User: The target is a short-chain dehydrogenase/reductase (SDR).

Target sequence: MNVAVINGASSGIGRELCLLLQDRIPAIQEFWFFSRNKSALDELSHLFFRKVKIFPYDLTKKESLSQYKETLRKENPKILFLVNAAGFGKLGEACSLSSEAQLNMIDLNIKALTAFTLYSLPYMRRKSRIIQFASAAAFLPQREFSVYAATKAYVYSFSLSLREELKQKEIGVTTVCPGPVDTAFFSVAGNESKLKAIKSFFMANPKKVAKTALVDSVLDRPLSIYGFPMKVFYVLSQIIPDEFLLLLLRKLYR

Starting minibinder: FKSILATGKPSDDEDAVAFAKDLEKFARENLELRREYRASGIIDDDDPDADQEPFLGAVRQLLGEGYSPLQIFLLMVHAIFYDPN

The two are predicted to dock like this:
């Protein structure tokens, strides 16, 4: 059975990627969706005319990861696409945020992503694709992003290294690094015209981000960074040493 | 344009060949359509780089207004990471 495995499928870019895979990749016979939100997964499944299996799992739980591994053993699928889009960010000073919320970010953004990746590899074939969701937060350290940005930096580094290891197996790994994504189309944030003008260059439509990610994945590109301004930002963040970046960023926090 | 999915392994699996063809078809359709738009001068709203010239124009305007490159970078960080509220 040719399967696409998607976690984080119930909303955002992950949801749009599920829809694109059904529309554009006929070889996928069955979709496996993972998310905590069962009703959102049920709603998504009604948009599919191919076979769907939903797994309303909390991926921060060890039992959920073990259950995925057992499902793989029983089903013995041919995984054509693995999409690790599950993740969340709780932002603020590390001393002020709950320890549990911060450890849950690690459990979901790092541990679940790593487990799904490693457990799925024996079931992947030549030309299979892994799509890993990092973030622009992976590009630089900054105050109030400490754990979140660190988890996304883990995904960035792990995925690029894994890509090199999987080249001889002809399995592609693409790391998607989104900036801000407009899920509501409008922000009535205020009257600050300079910020609003600049922010519009970085706000992205989740459908376009998902399409770009799929194109980059199919072309076996190492990174998918939507939008020319985000690519400029990425390059600048890589050229400027972290020490100088942190000094500059202090001006944003007065 | 080189086929990105030609594996050269004649070995085995009709499913693997079919899947590689699906990936190649998707890639060709997206790349050829984008090339046709550029050749004809039509702006493709789905092109992820369509905002290049408007963005560069905004950067040039800010530089002309006296913003330093570092100040422009800080504006980008604010735009990417900070909620206006």
């Amino acid at each position: 059975m040719n399967v696409a495995v998607i976690n984080g499928a119930s909303s955002g870019i992950g949801r749009e990627l599920c829809l694109l895979l059904q529309d554009r990749i006929p070889a996928i016979q069955e979709f496996w969706f993972f998310s905590r939100n069962k009703s959102a997964l049920d709603e998504l499944s009604h948009l599919f005319f191919r076979k769907v299996k939903i797994f309303p799992y909390d991926l921060t739980k060890k039992e959920s990861l073990s259950q995925y591994k057992e499902t793989l053993r029983k089903e013995n699928p041919k995984i054509l696409f693995l999409v690790n889009a599950a993740g969340f960010g709780k932002l603020g000073e590390a001393c002020s945020l709950s320890s549990e919320a911060q450890l849950n970010m690690i459990d979901l953004n790092i541990k679940a992503l790593t487990a799904f990746t490693l457990y799925s590899l024996p079931y992947m074939r030549r030309k299979s694709r892994i799509i890993q969701f990092a973030s622009a937060a992976a590009f630089l350290p900054q105050r109030e992003f400490s754990v979140y940005a660190a988890t996304k930096a883990y995904v960035y580094s792990f995925s690029l290294s894994l890509r090199e290891e999987l080249k001889q197996k002809e399995i592609g790994v693409t790391t998607v690094c989104p900036g801000p994504v407009d899920t509501a189309f409008f922000s009535v944030a205020g009257n600050e015209s300079k910020l609003k003008a600049i922010k519009s260059f970085f706000m992205a439509n989740p459908k376009k981000v998902a399409k770009t990610a799929l194109v980059d994945s199919v072309l076996d590109r190492p990174l998918s960074i939507y939008g020319f301004p985000m690519k400029v930002f990425y390059v600048l963040s890589q050229i400027i040493p972290d020490e100088f970046l942190l000094l500059l960023l202090r001006k944003l926090y007065r | 344009f080189k086929s990105i999915l030609a594996t050269g392994k004649p070995s085995d699996d009709e499913d693997a060949v079919a899947f590689a063809k699906d990936l190649e078809k998707f890639a060709r359709e997206n790349l050829e359509l984008r090339r046709e738009y550029r050749a004809s001068g039509i702006i493709d709203d789905d092109d992820p780089d369509a905002d290049q010239e408007p963005f560069l124009g905004a950067v040039r305007q800010l530089l002309g207004e006296g913003y330093s490159p570092l100040q422009i970078f800080l504006l980008m960080v604010h735009a990417i990471f900070y909620d206006p509220n």

Expert: All structures and binding effects discussed here are computed, not measured.

User: What happens with D46E and L56T?

Expert: The modelled interface deteriorates sharply, and the starting design stays. In that design, binder Asp46 forms a salt bridge with target Lys211, and binder Leu56 rests against target Phe228. Glutamate keeps the charge, while threonine offers less hydrophobic surface, but the candidate has no reliable placement, so neither effect can be traced.

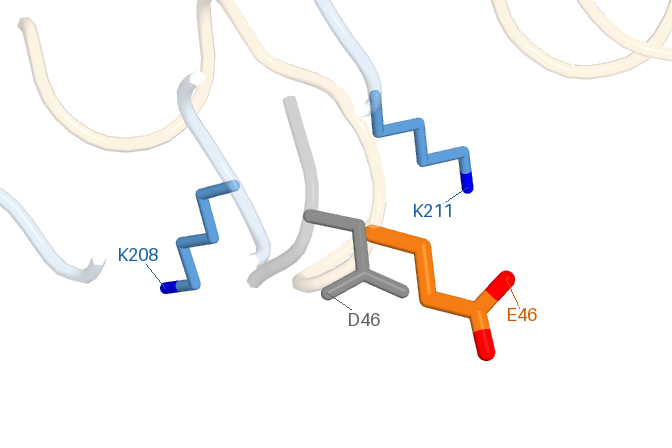
Close-up of D46E by target Lys208 and Lys211, with the old side chain gray, the new one orange and target residues blue. In every panel, a dashed line is a polar contact in that particular model; the text follows the consensus of the predictions, so the two can differ.

User: And L5F with D51T?

Expert: This pair improves the modelled interface and is carried forward. In a binder loop, Phe5 reaches target Val218, where leucine had no stable contact. Binder Thr51 only grazes target Phe228 and Pro229, giving up aspartate's hydrogen bond to the Phe228 backbone. Binder Ile4 gains a backbone hydrogen bond to target Lys127. Added hydrophobic contact may help, as may removing a charge beside nonpolar residues.

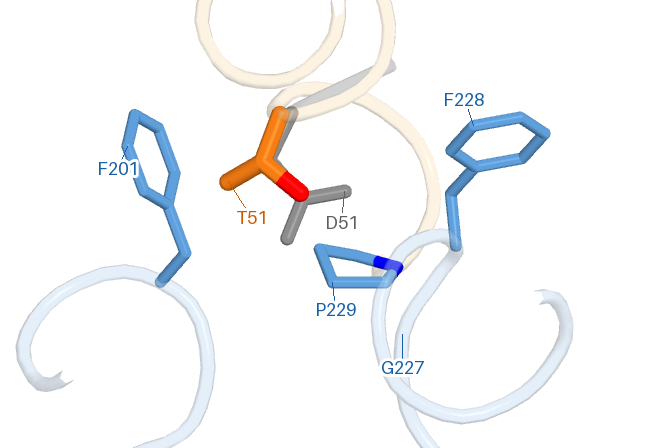
Close-up of D51T with target Phe201, Phe228 and Pro229.

User: What about N30E, I43V and Q52M?

Expert: The modelled interface improves, making this the best design so far. Binder Glu30, in the first helix, keeps asparagine's contact with target Val215 and adds salt bridges to target Arg24 and Lys211. Binder Met52 meets target Phe228 as glutamine did, but is less polar, while position 43 has no lasting contact either way. The charge pairing is a plausible contributor, though it is not tested alone.

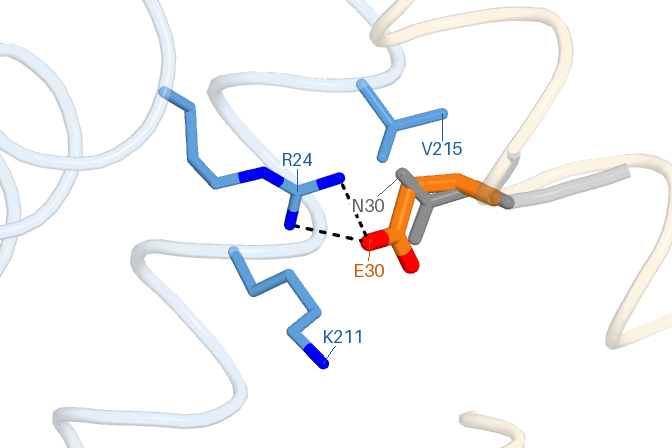
Close-up of N30E with target Arg24, Lys211 and Val215.

User: How do D15E, F55T and L62M fare?

Expert: They make the modelled interface much worse, leaving no dependable pose, and are dropped. Binder Asp15 had paired with target Lys78, and binder Leu62 had touched target Lys194 and Ile198. Binder Phe55, in the second helix, had nestled among target Phe201, Phe202, Phe228, Pro229 and Val232. Replacing that ring with small, polar threonine is the likeliest cause, since the other substitutions are conservative.

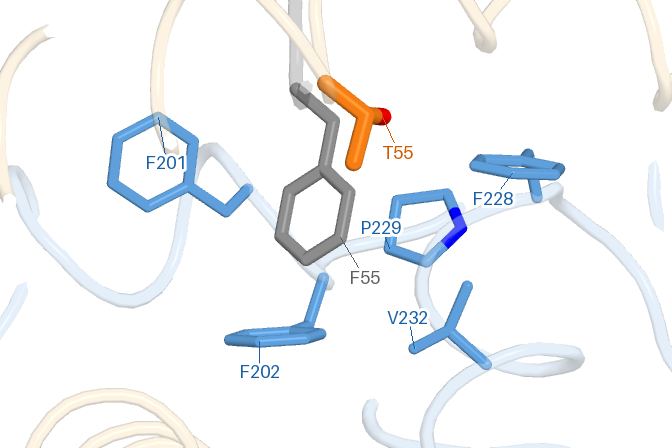
Close-up of F55T with target Phe201, Phe202, Phe228, Pro229 and Val232.

User: What does D13P do alone?

Expert: It improves the modelled interface and joins the best design so far. Binder Asp13's salt bridge to target Lys78 disappears, proline makes no stable contact, and the pose shifts. Binder Phe19, Leu23 and Phe26 now meet target Leu236, Val232 and Phe228 respectively, while binder Phe5 leaves target Val218. The benefit seems indirect, coming from the first helix settling against a hydrophobic surface.

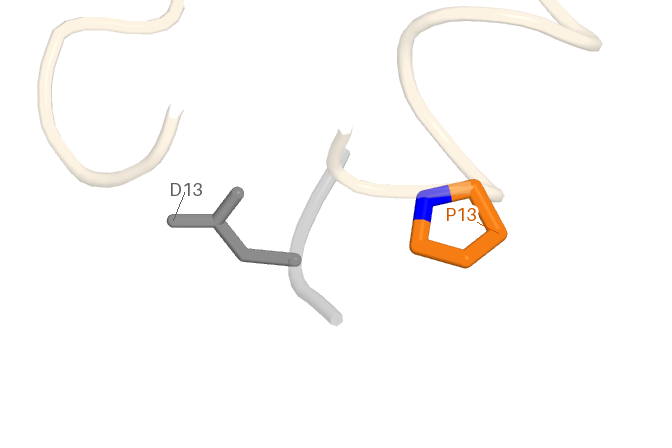
Close-up of D13P, with the old binder laid onto the new pose and no target residue near enough to draw.

User: And Y37L?

Expert: The modelled interface deteriorates greatly, so tyrosine stays. Binder Tyr37, in the first helix, lies against target Val215 and Leu219 and hydrogen-bonds to target Asp216. Leucine keeps none of this, and binder Ile42 also loses target Val218. The site appears to need tyrosine's reach, its hydroxyl or both.

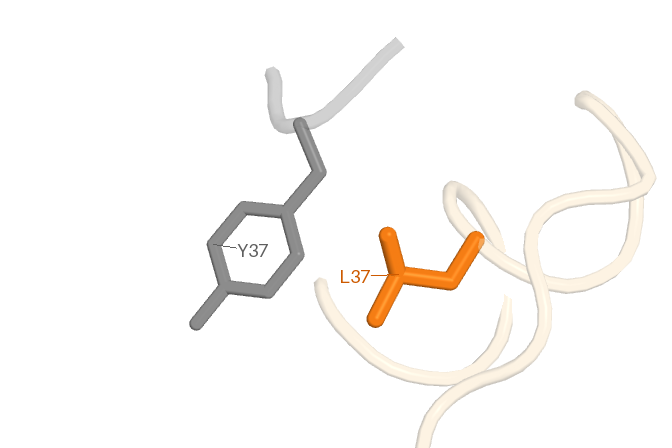
Close-up of Y37L, with the old binder laid onto the new pose and no target residue near enough to draw.

User: What comes of F26A with A27L?

Expert: A steep deterioration in the modelled interface rules this candidate out. Binder Phe26 spans target Phe228, Lys231, Val232 and Val235, whereas alanine reaches only Phe228. Binder Leu27 merely touches Phe228, as alanine already did. Moving bulk one position along the helix apparently fails to replace the ring.

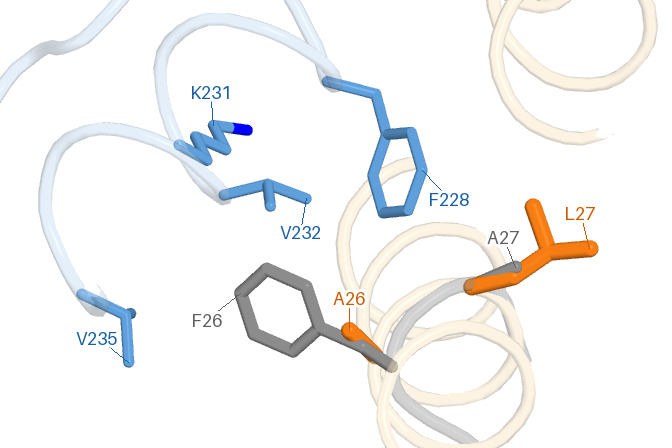
Close-up of F26A and A27L with target Phe228, Lys231, Val232 and Val235.

User: How about L56Q, F73M and L74A?

Expert: Together they worsen the modelled interface considerably and are discarded. Binder Gln56 just brushes target Phe228, which leucine had rested against. In the third helix, binder Ala74 loses leucine's contact with target Leu248. Binder Met73 keeps phenylalanine's partners, including target Phe233, Leu236 and Leu245, though it may fill the space less well. Reduced hydrophobic packing is a reasonable explanation.

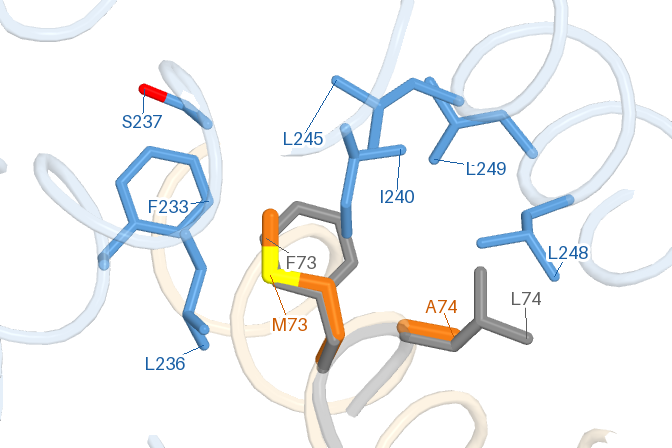
Close-up of F73M and L74A with target Phe233, Leu236, Leu245 and Leu248.

User: What is the effect of A58I?

Expert: The modelled interface is essentially unchanged, and alanine is retained. Either side chain at binder position 58 touches target Phe201. Elsewhere, binder Leu62 gains target Lys194, while binder Ala79 loses its backbone hydrogen bond to target Lys199. There seems to be room for bulk, but no net reward.

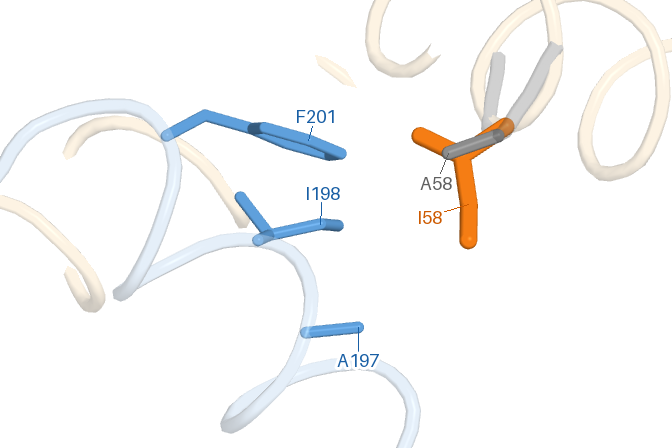
Close-up of A58I with target Ala197, Ile198 and Phe201.

User: And F5Y with A58P?

Expert: Here the modelled interface deteriorates severely, and neither is kept. Binder Phe5, which now lies against target Ile239 and Ile240, trades that packing for a hydrogen bond from tyrosine to the Ile239 backbone. Binder Pro58 still touches target Phe201, but proline lacks a backbone amide hydrogen and may distort the second helix. Either substitution could be responsible.

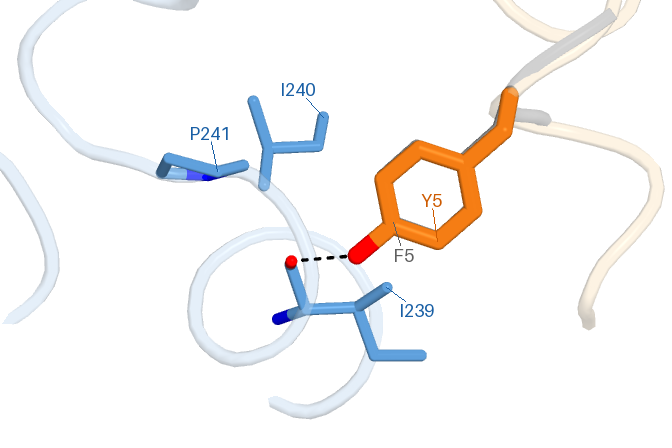
Close-up of F5Y with target Ile239, Ile240 and Pro241.

User: What do L56A, L70M and M76I give?

Expert: They give a poorer modelled interface and are set aside. Binder Ala56 no longer reaches target Phe228. Binder Ile76 keeps target Phe202 and Phe233 but loses methionine's contact with Val232. Binder Met70 adds target Ile240 to its existing partner Leu248, which apparently does not make up for the shorter side chains.

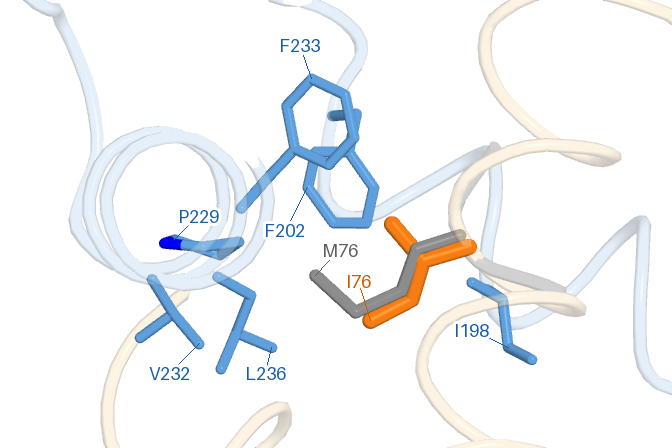
Close-up of M76I with target Phe202, Val232 and Phe233.

User: How does the candidate with F73I, L75N and I80L do?

Expert: Its modelled interface is far worse, so it is not adopted. Binder Ile73 retains only target Leu236, losing Phe233, Ser237, Ile240 and Leu245. Polar binder Asn75 touches target Leu195 instead of Ile198, while binder Leu80 keeps isoleucine's partners. The lost ring at position 73 is the main suspect, though all these substitutions lie in the third helix and may interact.

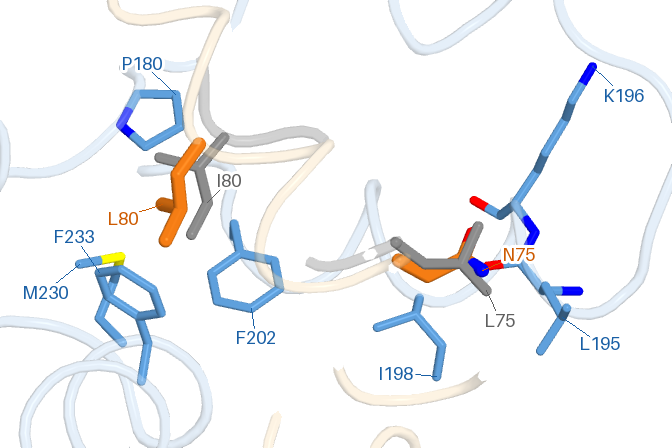
Close-up of I80L and L75N with target Leu195, Ile198, Phe202 and Phe233.

User: What about F1Q and L33A?

Expert: The modelled interface deteriorates, and the best design so far stands. Binder Phe1 covers target Val235 and Leu236, whereas glutamine finds no regular partner. Binder Leu33 only skims target Arg221 and Lys231, so shortening it sacrifices little direct contact. This suggests that even the terminal ring contributes.

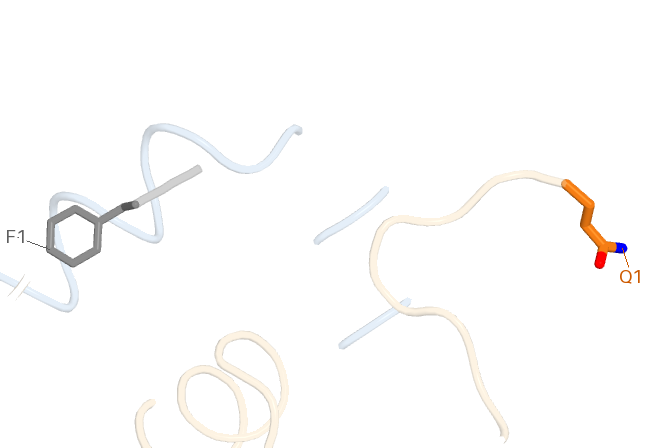
Close-up of F1Q, with the old binder laid onto the new pose and no target residue near enough to draw.

User: And A27P, D44Y and M52F?

Expert: With these, the modelled interface deteriorates heavily, and none carries forward. The pose shifts, taking binder position 27 from target Phe228 to Val215, Val218 and Leu219. Binder Tyr44 hydrogen-bonds to target Lys211, replacing aspartate's salt bridge with target Arg24, while binder Phe52 still meets target Phe228. Binder Phe19, Leu23 and Phe26 lose the contacts gained with D13P, perhaps because a mid-helix proline disturbs the first helix.

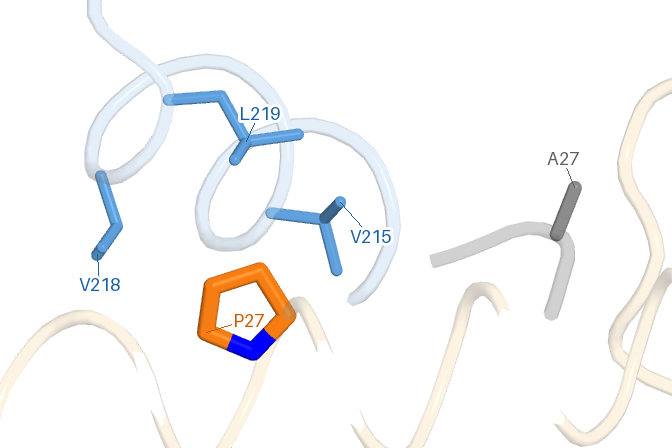
Close-up of A27P with target Val215, Val218 and Leu219, the old binder laid onto the new pose.

User: What follows from F19E, D46V and D47L?

Expert: The modelled interface suffers a large deterioration, and the candidate is dropped. Binder Glu19 loses phenylalanine's contact with target Leu236, and binder Val46 cannot form aspartate's salt bridge to target Lys211. Position 47 had little contact to lose. The pose shifts, with binder Phe26 moving to target Leu80 and Lys127. Adding charge at a hydrophobic site and removing it beside a lysine could both hurt.

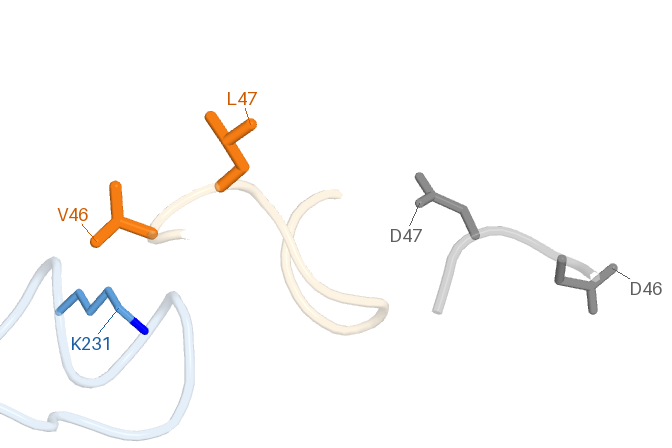
Close-up of D46V and D47L with target Lys231, the old binder laid onto the new pose.

User: How does L74I compare?

Expert: It leaves the modelled interface about level, so leucine remains. Binder Ile74 keeps target Leu248 and also reaches Leu252. Both aliphatic side chains seem to suit this patch, and an extra contact need not mean a better design.

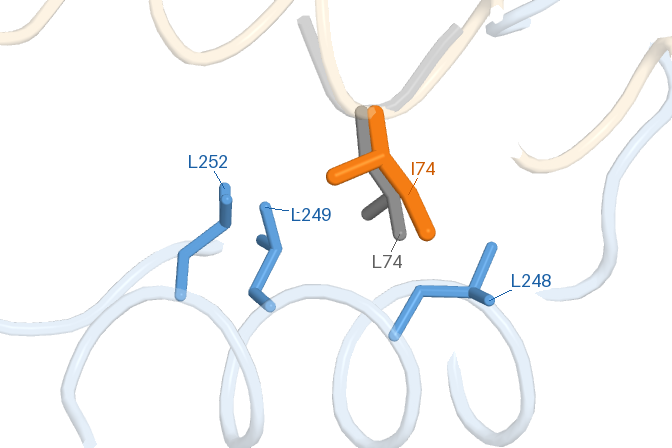
Close-up of L74I with target Leu248, Leu249 and Leu252.

User: And F19A, L33V and I80L?

Expert: The modelled interface gets much worse, and these are not kept. Binder Ala19 loses target Leu236. Binder Val33 stays marginal, and binder Leu80 retains target Pro180, Phe202, Met230 and Phe233. Losing the Phe19 ring is the clearest direct change, but I80L appears only in candidates that fare badly, so it cannot be assumed harmless.

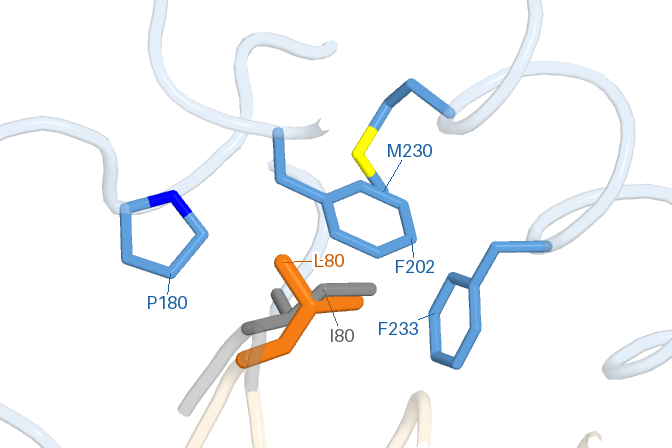
Close-up of I80L with target Pro180, Phe202, Met230 and Phe233.

User: Which design is best overall?

Expert: It is the candidate that added D13P to L5F, D51T, N30E, I43V and Q52M. Its interface is confidently predicted and far better than the starting design's.

Final sequence: FKSIFATGKPSDPEDAVAFAKDLEKFAREELELRREYRASGIVDDDDPDATMEPFLGAVRQLLGEGYSPLQIFLLMVHAIFYDPN

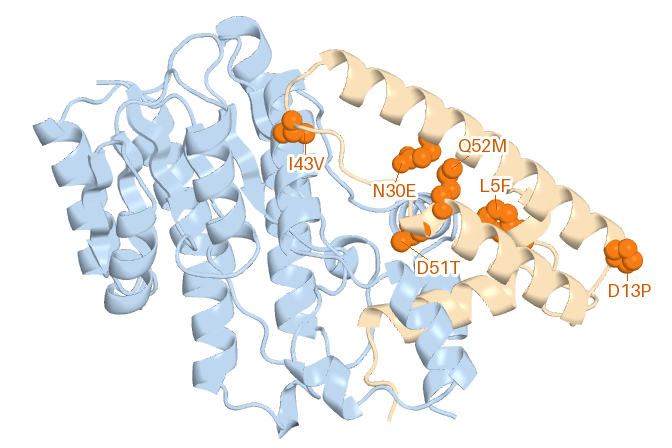
The whole final complex, with the target pale blue, the binder pale orange and side chains that differ from the start as orange spheres.

User: What does this target want from a binder?

Expert: The predictions favor broad hydrophobic coverage of the target from Phe228 to Leu249, together with Ile198, Phe201 and Phe202. Phenylalanines at binder positions 1, 5, 19, 26, 55 and 73 supply much of it, supported by aliphatic side chains at 56, 74, 76 and 80. Binder Phe81 also sits among target Leu140, Phe145 and Phe233, though it is never varied.

Two preferences rest on single substitutions: tyrosine over leucine at binder position 37, beside target Asp216, and proline over aspartate at 13, which accompanies the more favorable pose. Acidic side chains suit the target's basic residues, with binder Glu30 now pairing with Lys231, Asp44 with Arg24, Asp46 with Lys211 and Glu65 with Lys194. Isoleucine is tolerated at binder positions 58 and 74 without predicted gain.

Mostly on the evidence of combined substitutions, the predictions favor avoiding smaller or polar replacements for the aromatic residues and Leu56, loss of the acidic loop residues 44 and 46, and prolines within helices at binder positions 27 and 58.